# Reshaping a nanobody against a DUF4913 protein

The starting design is a 121-residue nanobody, modelled against helices and neighbouring loops of a DUF4913 domain-containing protein from Actinomycetes.

Target: MGALMSGTEEAAEQPEFYFADVFVFVSDYLAQVIRRRVNGSSATWCPRWWEHPEAGARLSALWLAWEHLRQDPALGMSTWWLHHADPHLRVLMDADSGPFAACSPKDGHTAYPFDPLPVDPRPE

Starting binder: QVQLVESGGALVQPGGSLRLSCAASGFTESIALTRWYRQAPGKEREWVAGIFRWYGRTSYEDSVEGRFTISRDDARNTVYLQMNSLKPEDTAVYYCAANKVLRTGPFYTYWGQGTQVTVSS

Folding the sequences together gives this model.
């Protein structure tokens, strides 16, 4: 089954997705276009990014923003990079404080999950 | 109601084989990624294997590669883990986890309840 499908049997009311899901978006587009130093020092990356819930959430949001903004030939991709991709990637790839801090492209995904944020028990 | 149910866990002798199943029900969208994890008593949960909907790509943790095979039966909405040449260190509760093809709503990982695999004489 391909990564992209045509619209409905009737005229489509919304744009068809270019990528079938966020996993295809990252593997076929984002990972191919991002070519920068990710050595685990100042910036890092995890090849199993989906193991990190924050990364899954951010990259899913980034993919859907890409699908929407690609429709604007004038400012869509510029807006996507400046307002969506750059802020999310800055957080994700921060080797000190980001969700991939224990991972690297060379060493892969570390099996040491970070704890969830603490939340006090709700009163009954 | 969305549900993942593992089955097939059993007691088996070293060198034996076992096939686990992860049956999915209640999903209104296709599953994009299914993974197996395992957790031994007193240890952290660890990833074992995964299979993506698109491309049919599979991946394995180093200690199980060559012994375990993950596969998918779309007609039954079920993912399998074939475990061969089992060792005592494979003893654990095995969990499956799944992510949907996201069209709306937040990214979310669905978990099963687990099935016990015990490898001992």
């Amino acid at each position: 089954m391909g990564a992209l499908m045509s619209g409905t049997e009737e005229a489509a009311e919304q744009p068809e997705f270019y990528f079938a899901d966020v996993f295809v978006f990252v593997s076929d587009y984002l990972a191919q276009v991002i070519r920068r130093r990710v050595n685990g020092s100042s910036a890092t990356w995890c090849p199993r990014w989906w193991e990190h819930p924050e990364a899954g959430a951010r990259l899913s949001a980034l993919w859907l923003a890409w699908e929407h903004l690609r429709q604007d030939p004038a400012l869509g991709m510029s807006t996507w990079w400046l307002h969506h991709a750059d802020p999310h990637l800055r957080v994700l790839m921060d080797a000190d404080s980001g969700p991939f801090a224990a991972c690297s492209p060379k060493d892969g995904h570390t099996a040491y999950p970070f704890d969830p944020l603490p939340v006090d028990p709700r009163p009954e | 109601q969305v549900q993942l149910v593992e089955s097939g866990g059993a007691l088996v002798q070293p060198g034996g084989s076992l096939r686990l199943s992860c049956a999915a029900s209640g999903f209104t969208e296709s599953i994009a990624l299914t993974r197996w994890y395992r957790q031994a008593p007193g240890k952290e949960r660890e990833w074992v294997a995964g299979i993506f909907r698109w491309y049919g790509r599979t991946s394995y943790e180093d200690s199980v590669e060559g012994r375990f095979t993950i596969s998918r039966d779309d007609a039954r909405n079920t993912v399998y883990l074939q475990m061969n040449s089992l060792k005592p260190e494979d003893t654990a509760v095995y969990y499956c986890a799944a992510n949907k093809v996201l069209r709306t709503g937040p990214f979310y990982t669905y978990w099963g309840q687990g099935t016990q695999v015990t490898v001992s004489s």

All three binder CDR loops meet target Phe23, while the binder's framework reaches target Arg48 and Glu51. Numbering is sequential along each chain, not an antibody scheme. Every structure and binding verdict here is predicted, not measured.

Each variant modifies the baseline, the best design so far.

## p.Leu33Tyr and p.Arg103Leu

In CDR1, Leu33 rests against target Phe23 and Trp50; in CDR3, Arg103 meets target Phe17. Do these substitutions make a better or worse binder?

Prediction: A worse binder.

No reliable pose emerges. Tyrosine may crowd the target's rings, but either substitution could be responsible.

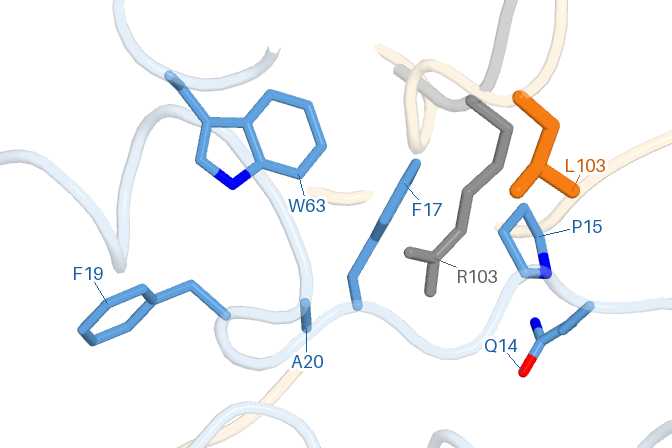
Binder p.Arg103Leu, old side chain gray and new orange, with target residues including Phe17 and Ala20 in blue. Each close-up shows one of several predicted models, with close polar atoms joined by dashes; the text goes by what most predictions agree on, which may be fewer bonds.

## p.Arg35Asp and p.Arg103Val

CDR1's Arg35 lies against target Trp50 and salt-bridges target Glu51; binder Arg103 touches target Phe17. Is this pair likely to reinforce the interaction?

Prediction: No, it likely undermines it severely.

The binder cannot be placed confidently. Aspartate may repel target Glu51, though valine's share is unknown.

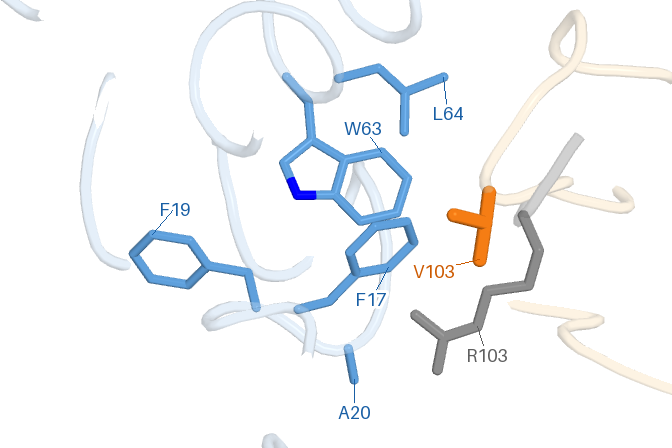
Binder p.Arg103Val, overlaid on the earlier pose, near target Phe17 and Trp63.

## p.Ala32Gly and p.Pro106Gly

CDR1's Ala32 contacts target Asp21 and Phe23; CDR3's Pro106 has no consistent partner. Would this variant bind less well than the baseline?

Prediction: No, it should bind better, and becomes the baseline.

Gly32 only grazes alanine's partners and Gly106 stays unengaged, but binder Phe107 gains target Val22, Trp49 and Trp50. Extra room or flexibility may let that ring settle.

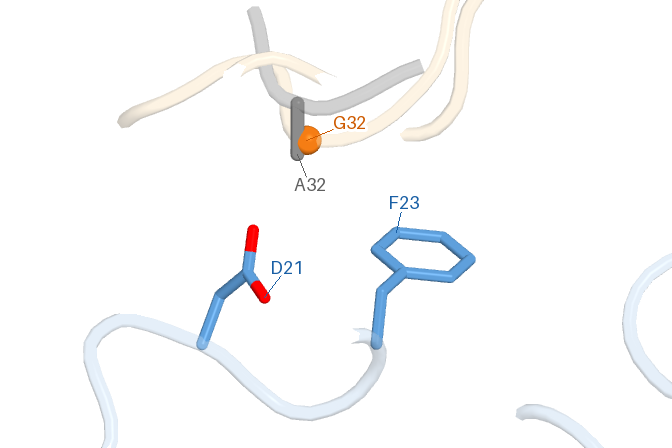
Binder p.Ala32Gly beside target Asp21 and Phe23.

## p.Gly105Ser and p.Phe107His

In CDR3, Gly105 skims target Ala57, Ser60, Ala61 and Leu64, while Phe107 nestles among target Val22, Phe23, Trp49, Trp50 and Gly56. Should I prioritize this variant?

Prediction: No, predicted binding falls sharply.

There is no dependable pose. Polar histidine probably suits that hydrophobic patch poorly, although serine may contribute.

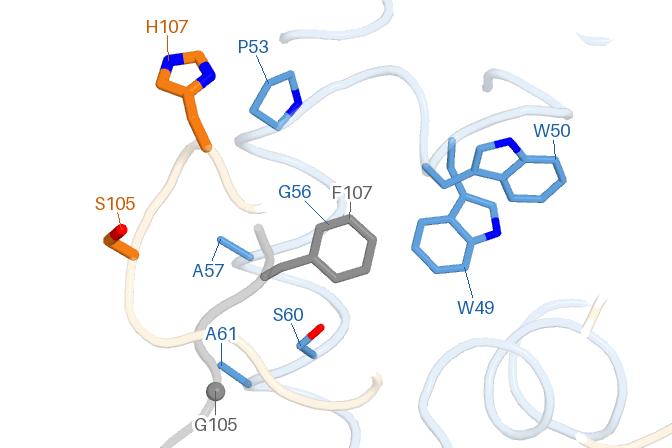
Binder p.Phe107His and p.Gly105Ser, overlaid on the earlier pose, near target Trp49, Trp50 and Ser60.

## p.Arg57Asn and p.Phe107Ile

CDR2's Arg57 hydrogen-bonds to target Ser27 and salt-bridges target Asp28; binder Phe107 occupies the hydrophobic patch. Do these substitutions reduce affinity?

Prediction: Yes, computed affinity drops greatly.

The pose is uncertain. Losing the charge pair, the broad aromatic face or both could explain the drop.

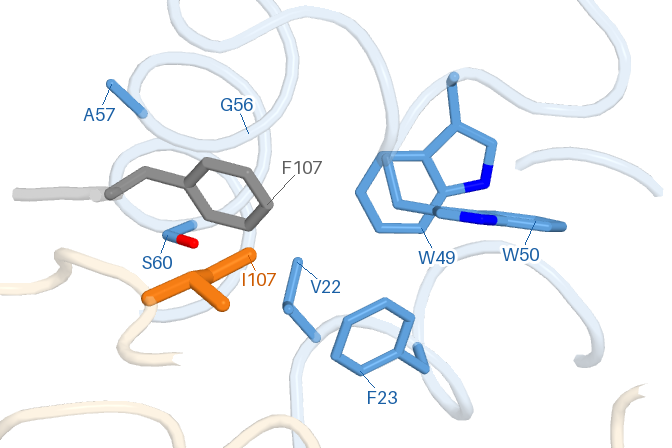
Binder p.Phe107Ile among target Phe23, Trp49 and Trp50.

## p.Glu29Asp and p.Gly105Met

CDR1's Glu29 lacks a lasting contact, and binder Gly105 skims the target between Ala57 and Leu64. Is the resulting binder better or worse?

Prediction: Better, and both substitutions carry forward.

Neither new side chain engages the target consistently, so the contacts leave this gain unexplained.

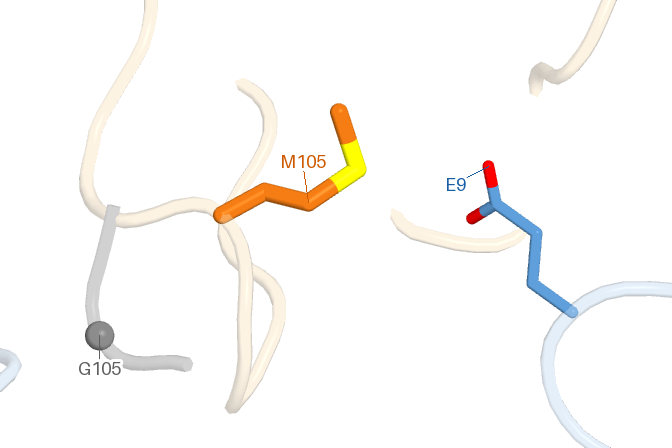
Binder p.Gly105Met near target Glu9, with the old binder overlaid on the new pose.

## p.Thr109Glu

CDR3's Thr109 has no regular partner on the target. Is glutamate likely to strengthen the interaction?

Prediction: Yes, likely strengthened; this becomes the baseline.

The pose shifts, Glu109 brushes target Trp50, and binder Val101 eases away from target Val22. The benefit may lie in the repositioning, since no strong new contact appears.

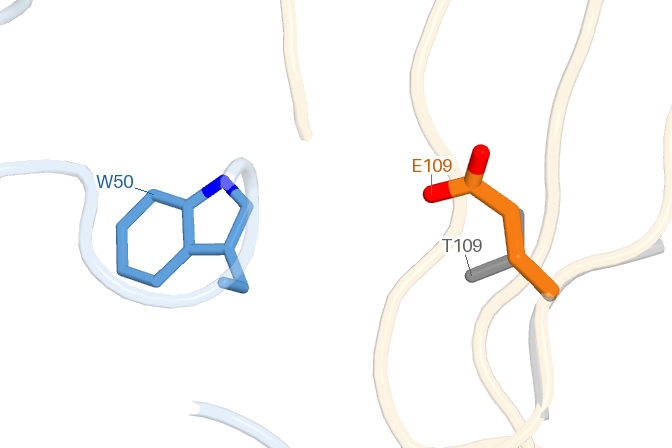
Binder p.Thr109Glu beside target Trp50.

## p.Gly32Met and p.Val101His

Binder Gly32 grazes target Asp21 and Phe23; CDR3's Val101 lightly meets target Val22, Ser60 and Trp63. Would this variant bind less well?

Prediction: Yes, it is expected to bind far less well.

No convincing pose forms. Both substitutions add bulk where space may be short.

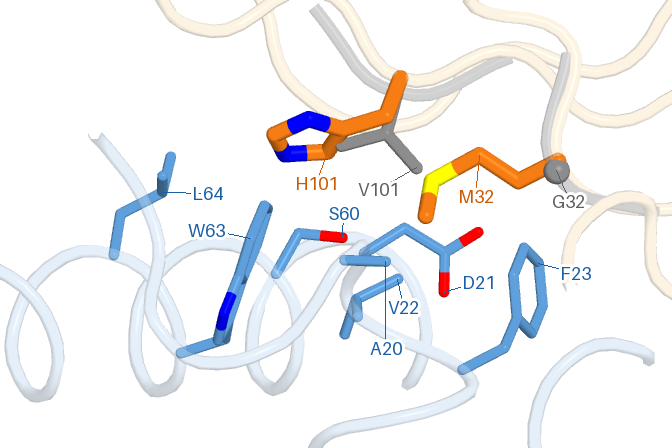
Binder p.Val101His and p.Gly32Met, overlaid on the earlier pose, near target Asp21, Phe23 and Trp63.

## p.Gly32Phe and p.Arg35Ile

Binder Gly32 sits just beside target Asp21 and Phe23, and binder Arg35 engages target Trp50 and Glu51. Does this pair deserve priority?

Prediction: No, modelled binding falls steeply.

Placement is unreliable. Phenylalanine may not fit, and isoleucine cannot form a salt bridge; their effects are not separated.

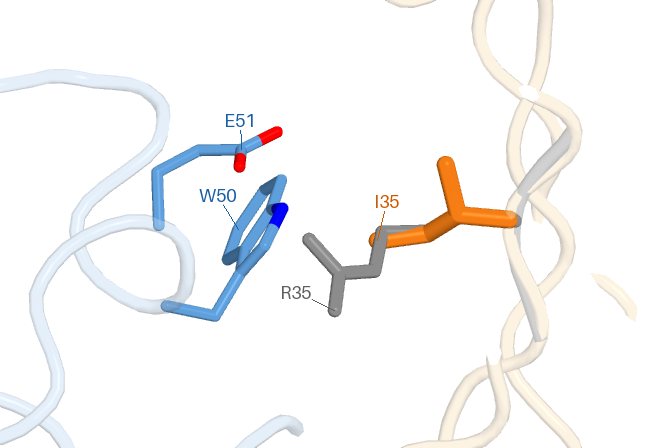
Binder p.Arg35Ile, overlaid on the earlier pose, near target Trp50 and Glu51.

## p.Trp54Tyr and p.Met105Gly

CDR2's Trp54 covers target Ala20, Asp21 and Val24, hydrogen-bonding to the aspartate; binder Met105 has no stable partner. Do these substitutions lower affinity?

Prediction: No, they raise predicted affinity, and both join the baseline.

Tyr54 keeps those neighbours without the hydrogen bond, and Gly105 brushes target Leu64. Binder Asn99 and Val101 gain target Phe23, with Val101 also regaining target Val22. Either substitution might help CDR3 sit closer.

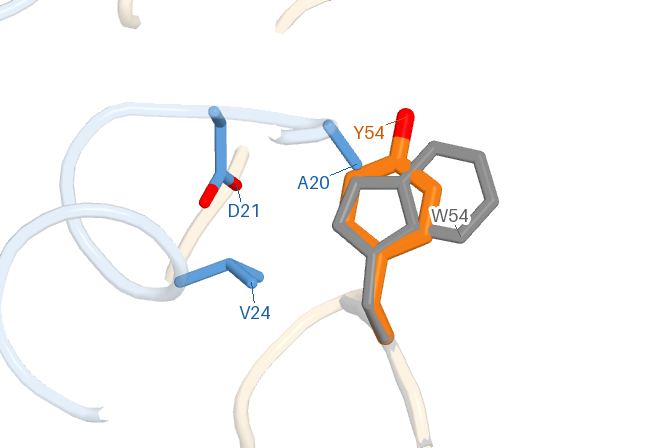
Binder p.Trp54Tyr against target Ala20, Asp21 and Val24.

## p.Gly105Phe

Binder Gly105 only brushes target Leu64. Does phenylalanine make a better or worse binder?

Prediction: A worse one.

The ring finds no lasting partner. Binder Asn99 and Val101 lose target Phe23, and binder Arg103 loses a hydrogen bond to the backbone of target Ala20. Replacing glycine may distort the loop.

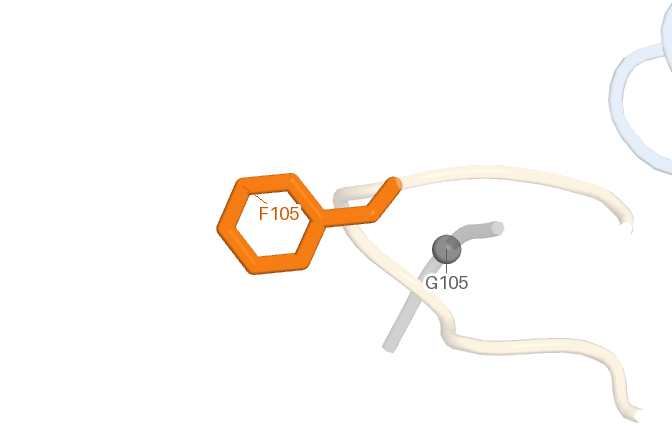
Binder p.Gly105Phe, with the old binder overlaid on the new pose and no target residue near enough to draw.

## p.Arg35Leu and p.Phe107Ile

Binder Arg35 engages target Trp50 and Glu51; binder Phe107 spans its hydrophobic patch and target Ser60. Are these substitutions likely to reinforce binding?

Prediction: No, they likely weaken it.

Leu35 scarcely reaches arginine's partners, and Ile107 loses target Trp50 and Ser60. Binder Asn99 and Arg103 also lose contacts, although the binder's Gly106 backbone gains a hydrogen bond to target Ser60. With the salt bridge gone, binder Glu109 sits near target Glu51, possibly adding repulsion.

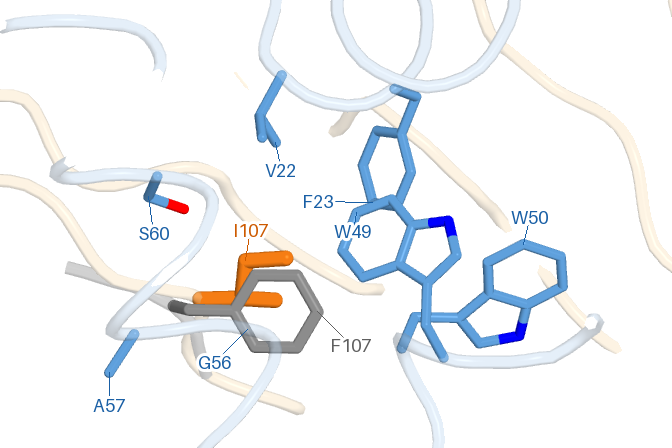
Binder p.Phe107Ile among target Val22, Phe23, Trp49 and Trp50.

## p.Arg35Leu

Here only Arg35, the binder's partner for target Trp50 and Glu51, changes. Would leucine bind less well?

Prediction: Yes, expected binding is weaker.

Leu35 merely grazes target Trp50, while binder Asn99 loses target Phe23 and binder Phe107 loses target Ser60. This substitution is costly by itself, probably because leucine lacks arginine's reach and charge.

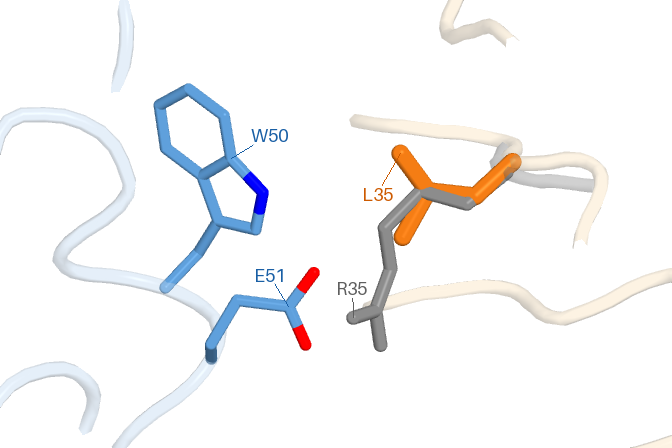
Binder p.Arg35Leu beside target Trp50 and Glu51.

## p.Leu33His and p.Glu109Met

Binder Leu33 leans on target Phe23 and Trp50; binder Glu109 brushes the latter. Should I prioritize making this variant?

Prediction: No, computed binding falls.

His33 keeps both partners and adds a hydrogen bond to target Trp50, while Met109 grazes target Glu51. Burying a polar ring may cost more than that bond repays, or losing the glutamate may matter.

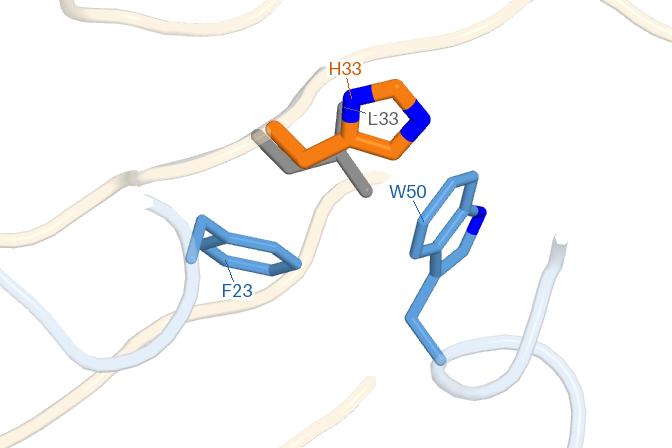
Binder p.Leu33His against target Phe23 and Trp50.

## p.Tyr54Ser and p.Glu109Thr

Binder Tyr54 covers target Ala20, Asp21 and Val24, and binder Glu109 lightly meets target Trp50. Does this pair reduce affinity?

Prediction: Yes, modelled affinity is much lower.

Ser54 hardly reaches those neighbours, and the pose shifts. Binder Arg57 loses target Ser27 and Asp28, and binder Arg103 loses its bond to target Ala20. The ring may brace CDR2, but threonine also reverses an earlier favorable substitution.

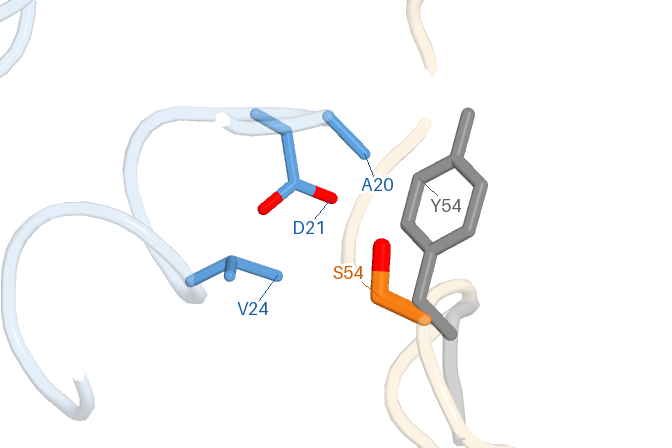
Binder p.Tyr54Ser near target Ala20, Asp21 and Val24.

## p.Gly105Asp

Binder Gly105 makes glancing contact with target Leu64. Is the binder better or worse with aspartate?

Prediction: Worse, so the baseline stands.

Asp105 finds no consistent partner, and the contacts offer little explanation. The loop may prefer glycine's backbone freedom; methionine's earlier gain could have come from the accompanying p.Glu29Asp.

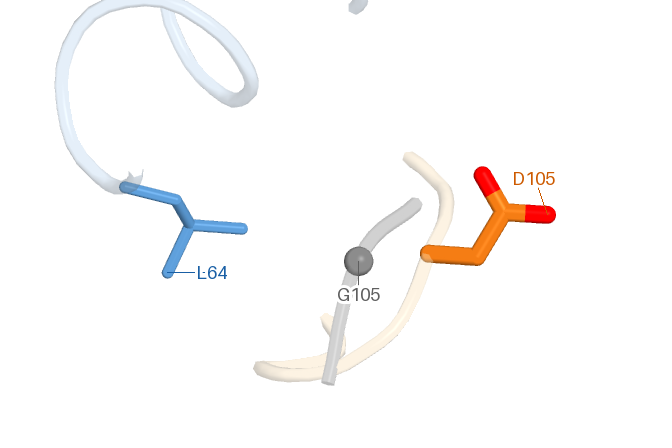
Binder p.Gly105Asp near target Leu64.

## What this target wants from a binder

The best design carries p.Glu29Asp, p.Ala32Gly, p.Trp54Tyr, p.Pro106Gly and p.Thr109Glu. It has a confidently modelled interface and is predicted to bind far better than the start.

Final binder: QVQLVESGGALVQPGGSLRLSCAASGFTDSIGLTRWYRQAPGKEREWVAGIFRYYGRTSYEDSVEGRFTISRDDARNTVYLQMNSLKPEDTAVYYCAANKVLRTGGFYEYWGQGTQVTVSS

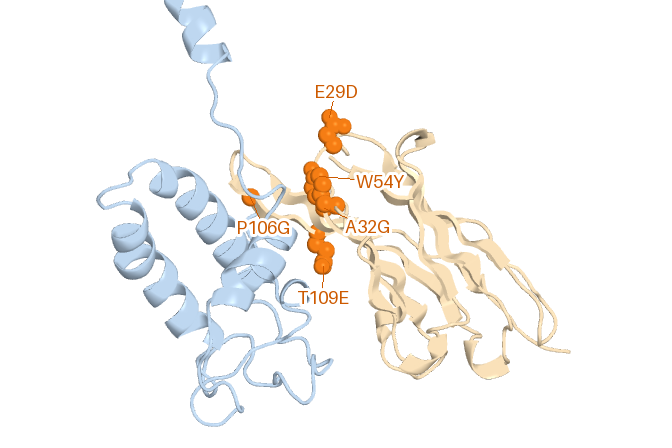
The final complex, target pale blue and binder pale orange, with side chains that differ from the start as orange spheres.

The predictions favor a hydrophobic core around target Phe23 and Trp50, built from binder Leu33, Phe52 and Phe107 and flanked by Asn99 and Val101. Nearby, they favor an aromatic ring at binder position 54, over target Ala20, Asp21 and Val24.

Polar contacts surround this core. Binder Arg35 and Tyr37 meet target Glu51, binder Arg57 pairs with target Asp28, and binder Arg103 reaches the backbone of target Ala20.

Single substitutions support Arg35, Gly105 and Glu109 in the binder. Evidence for the other preferences, including glycine at 32 and 106, comes from paired changes or contacts alone.

The predictions argue against removing the binder's charge at 35 or placing phenylalanine or aspartate at 105. More tentatively, they disfavor bulk at 32, polar rings at 33 or 107, and losing the aromatic face at 54 or 107.